# Mutating a minibinder against YoeB

The target was the putative mRNA interferase YoeB from Cruoricaptor ignavus.

Target sequence: MGQYFIEYSKRAAKDLKSLSTSSSPAIKKKIENLLEELENHPRKGIGSPERLKYYNGEIYSRTINKKDRLVYEILESEKVIIVVQFLGHYDDK

Starting binder: QEEEEEVLEAEAEAPEAMEELEEAMEDLFPNSRLSLVYVLYPVYKNGKRIVNFRIRLRRSRRLQ

However plausible they look, all structures and binding effects here were computed, not measured.

1. The first mutant combined E20R, E23D, F29Y and I55T. In the starting binder, E20 and E23 lay against target K17, E23 forming a salt bridge. F29 touched target E32 and L35, and I55 shared a backbone hydrogen bond with target Y8. The mutant scored far below the start, which remained the working design. It could not be placed reliably on the target, so no contacts explained the drop.

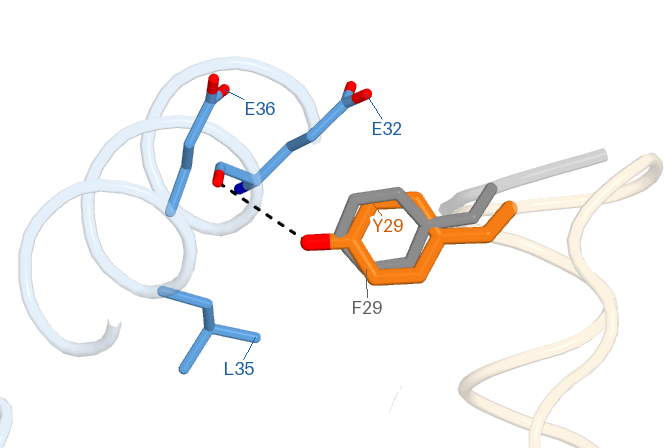
F29Y beside target E32, L35 and E36, with the old side chain gray, the new one orange and target residues blue. Dashes in these pictures mark polar contacts in a single prediction; some don't hold up in repeat predictions, and the text doesn't count them.

2. Next came E20L, E22R, M25L and L57A. Binder E20 had rested on target K17, and M25 on target Y8, L16 and L35. L57 only grazed target I6 and Y8, and E22 had no lasting partner. The set was predicted to be advantageous and became the working design. L20 reached target K14 and K17, L25 kept Y8 and L16, and R22 stayed free. A57 lay against target Y8 and formed a backbone hydrogen bond with I6. The smaller alanine may have let the two strands pair more closely, though no mutation was tested alone.

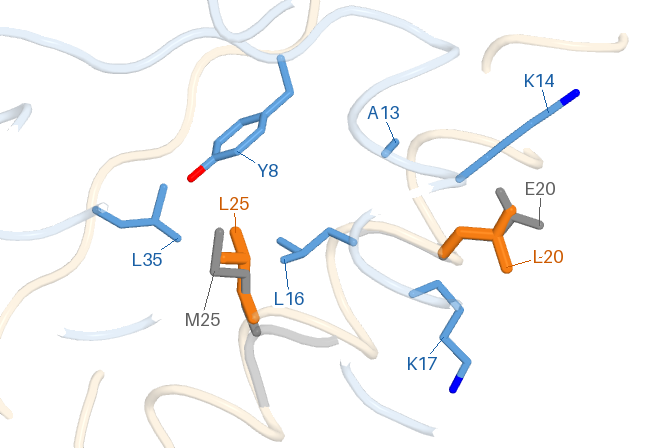
M25L and E20L among target Y8, K14, L16, K17 and L35.

3. A24F, L28V, F29Y and R59M followed. Binder A24 had touched target L16 and K17, while L28 sat among target L16, K28 and I31. F29 met target E32 and L35, and R59 paired with target E39. This mutant greatly underperformed the working design in silico. F24 reached target L16, S20 and I31, but V28 and Y29 contacted only E32, and M59 scarcely met E39. Lost hydrophobic packing around the end of the binder's helix was a plausible cause.

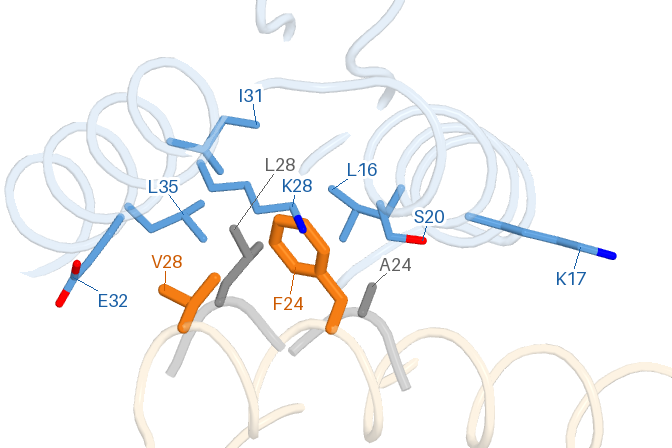
A24F and L28V near target L16, S20, K28, I31 and E32.

4. L21M, E23K and F29Y altered binder residues facing target Y8 and A13, K17, and E32 and L35, respectively. The combination was predicted to be severely damaging. M21 added target L16, but K23 made no steady contact and Y29 lost target L35. The new lysine probably turned an attraction to target K17 into repulsion, and tyrosine's hydroxyl may have fitted poorly beside L35.

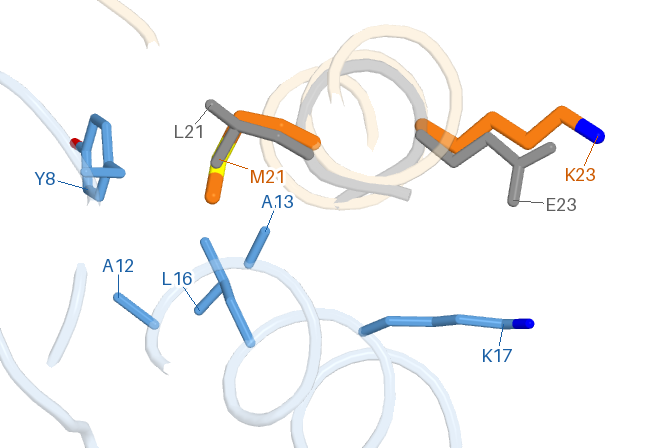
L21M and E23K with target Y8, A13, L16 and K17.

5. This mutant carried E2S, V39H and R59L. Binder E2 had no stable contact, V39 brushed target E7, and R59 formed a salt bridge with target E39. It scored above the working design and replaced it. H39 lay against target E7 and hydrogen-bonded to it, while S2 and L59 had no steady partners. Giving that glutamate a polar neighbor was the likeliest benefit, and the bridge to E39 appeared dispensable.

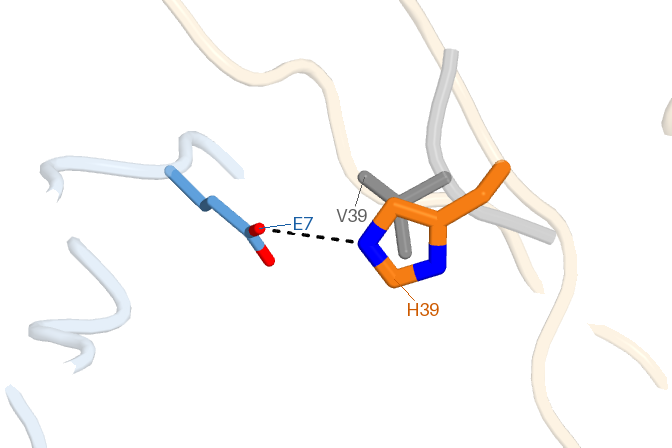
V39H next to target E7.

6. L28Q, F29H and R56V came together. Binder L28 and F29 had covered target L16, K28, I31, E32, L35 and E36, while R56 lay on target F5 and formed a salt bridge with E7. The mutant underperformed badly in silico. No trustworthy complex emerged, so the cause was uncertain, although polar groups on a partly hydrophobic patch and a lost charge pair could both have contributed.

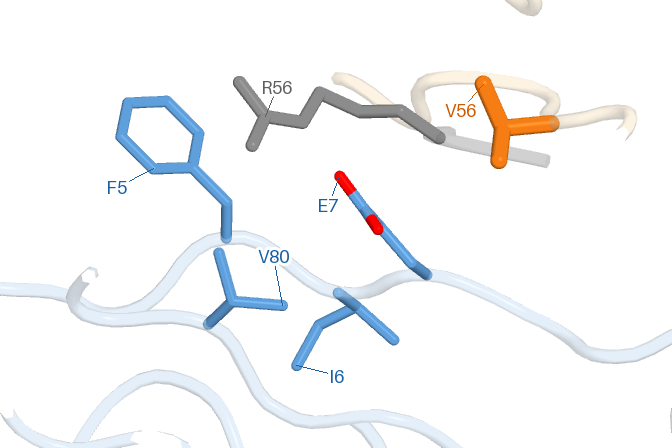
R56V, laid onto the earlier design's pose, near target F5, I6, E7 and V80.

7. Of the binder residues changed by S32H, R54T and R58V, only R54 had engaged the target, forming a salt bridge with E7 and touching I82. The mutations were predicted to be tolerated, scoring about level with the working design, and were not kept. T54 hydrogen-bonded to target E7 and touched Y8 and I82, V58 met target M1 and F5, and H32 stayed free. These contacts may have offset the missing bridge.

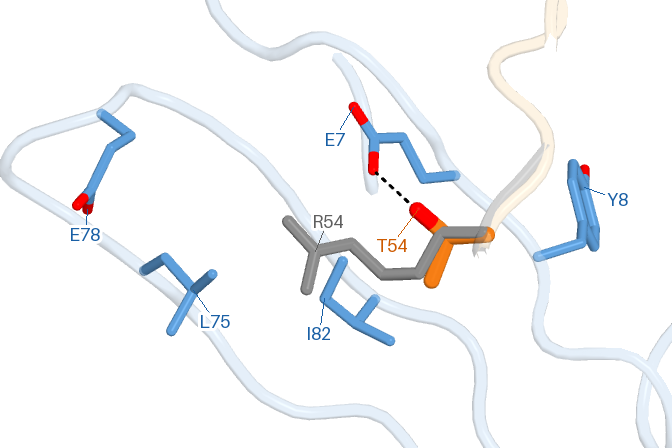
R54T among target E7, Y8 and I82.

8. The next set was L20A, V37S, N52G and A57L. Binder L20 had spanned target K14 and K17, and A57 had bonded to the backbone of target I6 while touching Y8. V37 and N52 had no regular partners. The mutant scored far below the working design. The binder shifted, with L57 bonding to the backbone of target Y8 instead, A20 losing target K14, and F29 and F53 losing target L35 and K10. Restoring leucine at 57 may have disturbed the strand pairing, though the serine and glycine could also have weakened the binder's sheet.

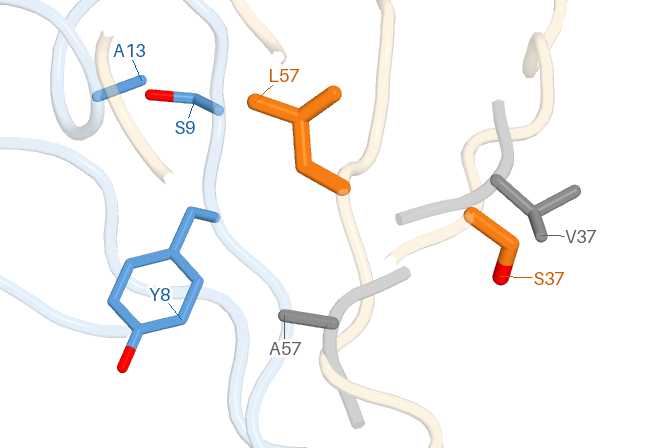
A57L and V37S near target Y8, S9 and A13, with the old binder laid onto the new pose.

9. E13S, A24K, F53I and R54Q were applied together. Binder E13 and R54 had formed salt bridges with target K10 and E7, respectively. F53 leaned on target K10, and A24 on target L16 and K17. The changes were predicted to be highly damaging, and no dependable arrangement was found. Removing charge pairs while pushing a lysine toward target K17 offered a possible explanation.

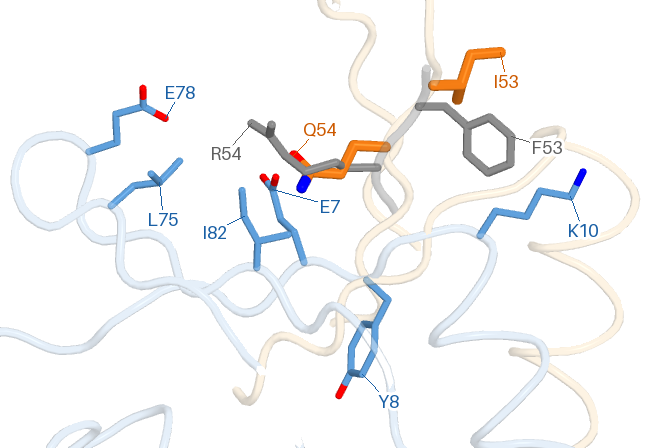
R54Q and F53I, overlaid on the earlier design's pose, with target E7, K10 and I82.

10. L20Y, A24T and F53Q replaced binder side chains lying against target K14 and K17, L16 and K17, and K10, respectively. In silico, the mutant underperformed by a wide margin. Its position on the target was unresolved. Branched threonine might have crowded the space alanine occupied, or glutamine might have covered the carbon chain of target K10 less well than phenylalanine.

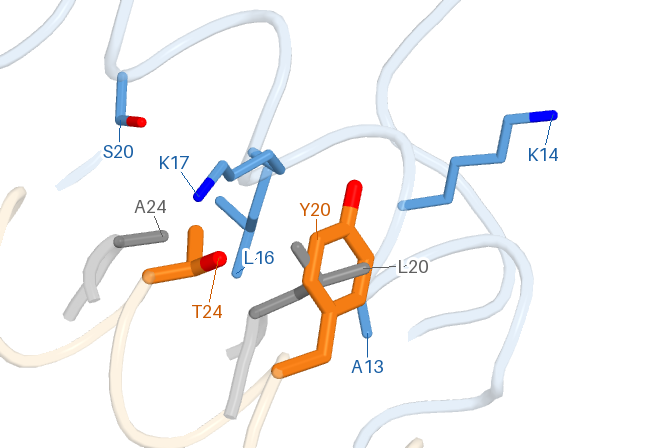
A24T and L20Y beside target K14, L16, K17 and S20.

11. Then came E23F, K45N, F53L and R54S. Binder E23 and R54 had paired with target K17 and E7, F53 rested on target K10, and K45 skimmed target D92. This mutant scored below the working design. F23 touched target K17 and T21, and S54 hydrogen-bonded to target E7, but L53 made only glancing contacts and N45 no steady ones. The new interactions apparently did not repay the lost salt bridges and strand packing.

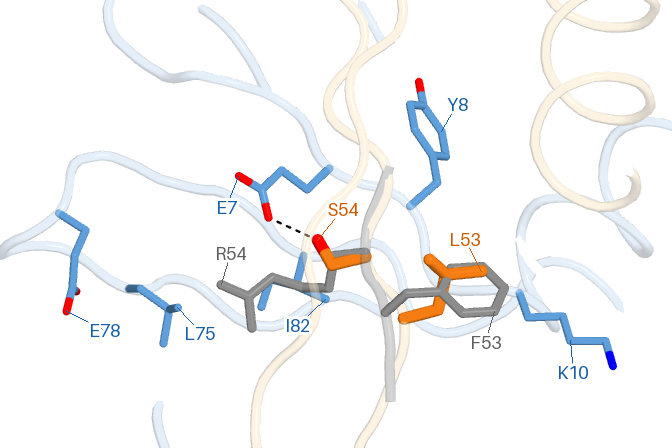
R54S and F53L with target E7, Y8, K10 and I82.

12. Another mutant joined A24Q, F29K and R54H. Binder A24 had nestled against target L16 and K17, F29 against target E32, L35 and E36, and R54 against target E7 and I82. The trio was predicted to be very damaging and gave no reliable complex. Despite the nearby target glutamates, lysine may have been a poor substitute for a ring covering L35, though the other mutations could not be excluded.

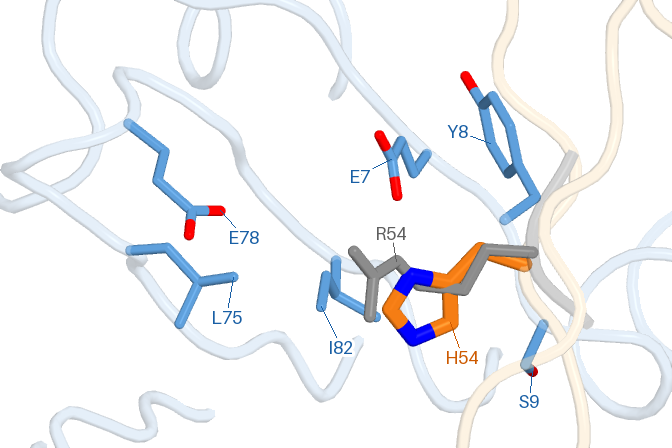
R54H near target E7, S9 and I82.

13. L20A, R54T, R56P and R58V were tried next. Binder L20 had touched target K14 and K17, R54 and R56 both formed salt bridges with target E7, and R58 had no fixed partner. The result scored far below the working design, with no credible placement. Because R54T and R58V had been tolerated in mutant 7, suspicion fell on L20A and R56P. Proline lacks a backbone NH and generally suits strands poorly.

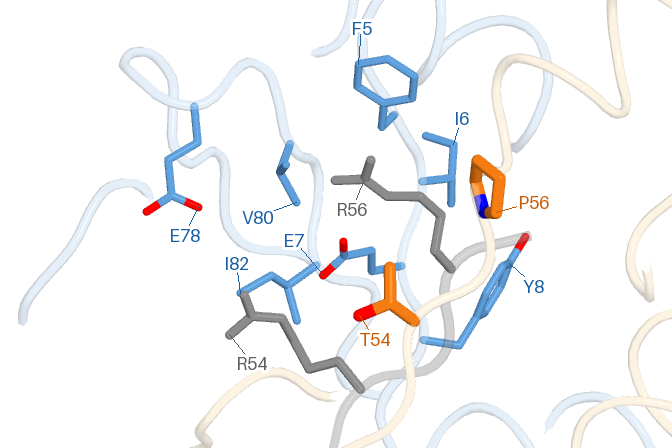
R54T and R56P, placed on the earlier design's pose, beside target F5, E7, Y8 and I82.

14. E23R, L28V and I55V changed the binder's salt bridge partner for target K17, its leucine against target L16, K28 and I31, and its backbone partner for target Y8. The mutant underperformed heavily in silico. V55 kept the backbone bond, but R23 lost target K17, V28 touched only target I31 and E32, and binder H39 lost its hydrogen bond to target E7. Charge reversal and valine's shorter reach were both plausible causes.

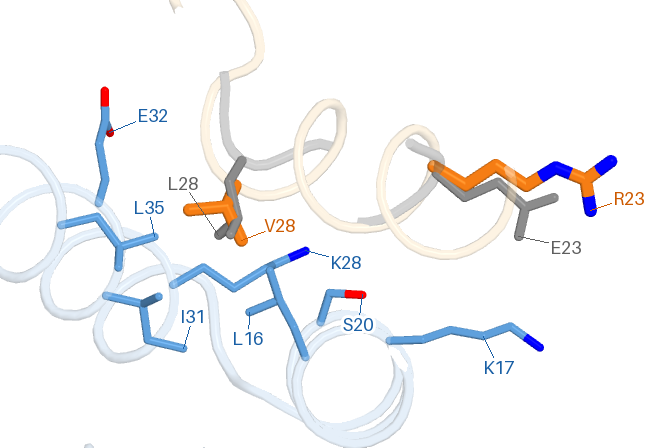
L28V and E23R among target L16, K17, K28, I31 and E32.

15. L28Q, K45D, R54H and I55V formed the next set. Binder L28 had contacted target L16, K28 and I31, and K45 just reached target D92. R54 paired with target E7, and I55 with the backbone of target Y8. The set was predicted to be strongly damaging. Q28 retained only target K28, and D45 had no steady contact. H54 touched target E7, S9 and I82 without a salt bridge, while V55 kept its bond. Lost hydrophobic contact at binder position 28 probably contributed.

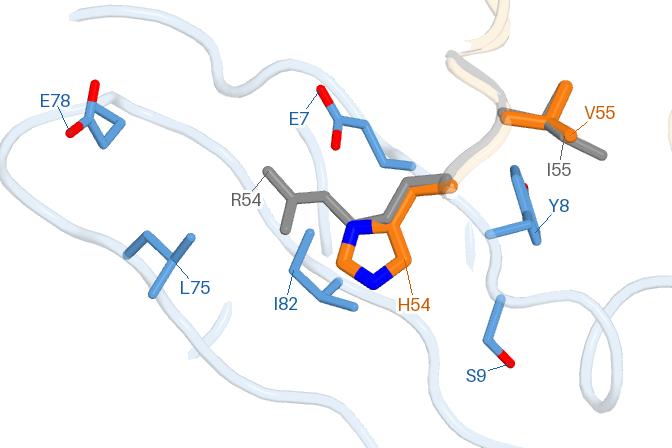
R54H and I55V near target E7, Y8, S9 and I82.

16. L20W, L25M, F29N and I55E were combined. Binder L20 had lain across target K14 and K17, L25 on target L16, and F29 on target E32, L35 and E36, while I55 bonded to target Y8. The mutant scored far below the working design and could not be positioned with confidence. The starting binder had accommodated M25, so the bulky tryptophan or the two polar replacements seemed likelier causes.

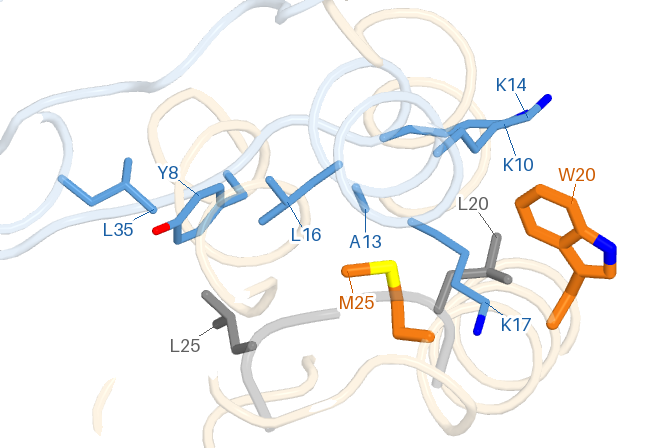
L20W and L25M, laid onto the earlier design's pose, with target Y8, K14, L16 and K17.

The best design was mutant 5, carrying E20L, E22R, M25L and L57A from mutant 2 plus E2S, V39H and R59L. It far outperformed the start in silico, with a confidently predicted interface.

Final binder: QSEEEEVLEAEAEAPEAMELLREALEDLFPNSRLSLVYHLYPVYKNGKRIVNFRIRARLSRRLQ

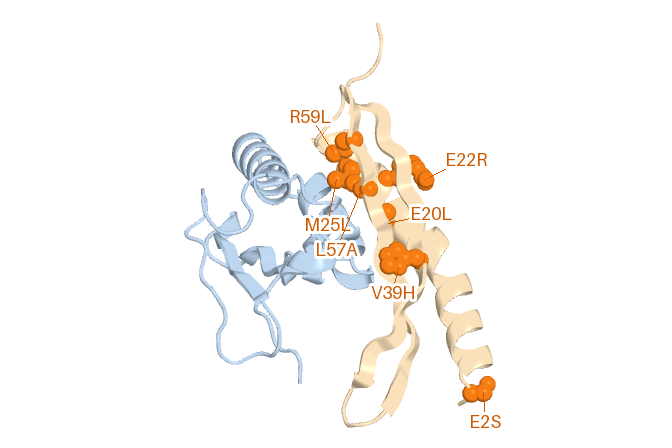
The final complex, with the target pale blue, the binder pale orange and side chains that differ from the start as orange spheres.

The predictions favored a binder that met YoeB with both a helix and a strand. Along the helix, that meant leucines at 20, 21, 25 and 28 and a small alanine at 24, together covering target Y8, A13, L16, I31 and nearby lysines. Just beyond the helix, binder F29 covered target L35. Acidic residues at binder positions 13, 23 and 27 complemented target K10, K17 and K28.

On the strand, the favored design paired the backbones of I55 and A57 with target Y8 and I6, and laid F53 against target K10. Binder H39, R54 and R56 surrounded target E7 with hydrogen bond donors and positive charge, although threonine at 54 was tolerated in one combination.

The predictions argued against positive charge at binder position 23, larger residues at 24 or 57, shorter or polar residues at 28, and replacing F29, F53 or R56. Every mutant carried several mutations, so these preferences were patterns across combinations, not isolated effects.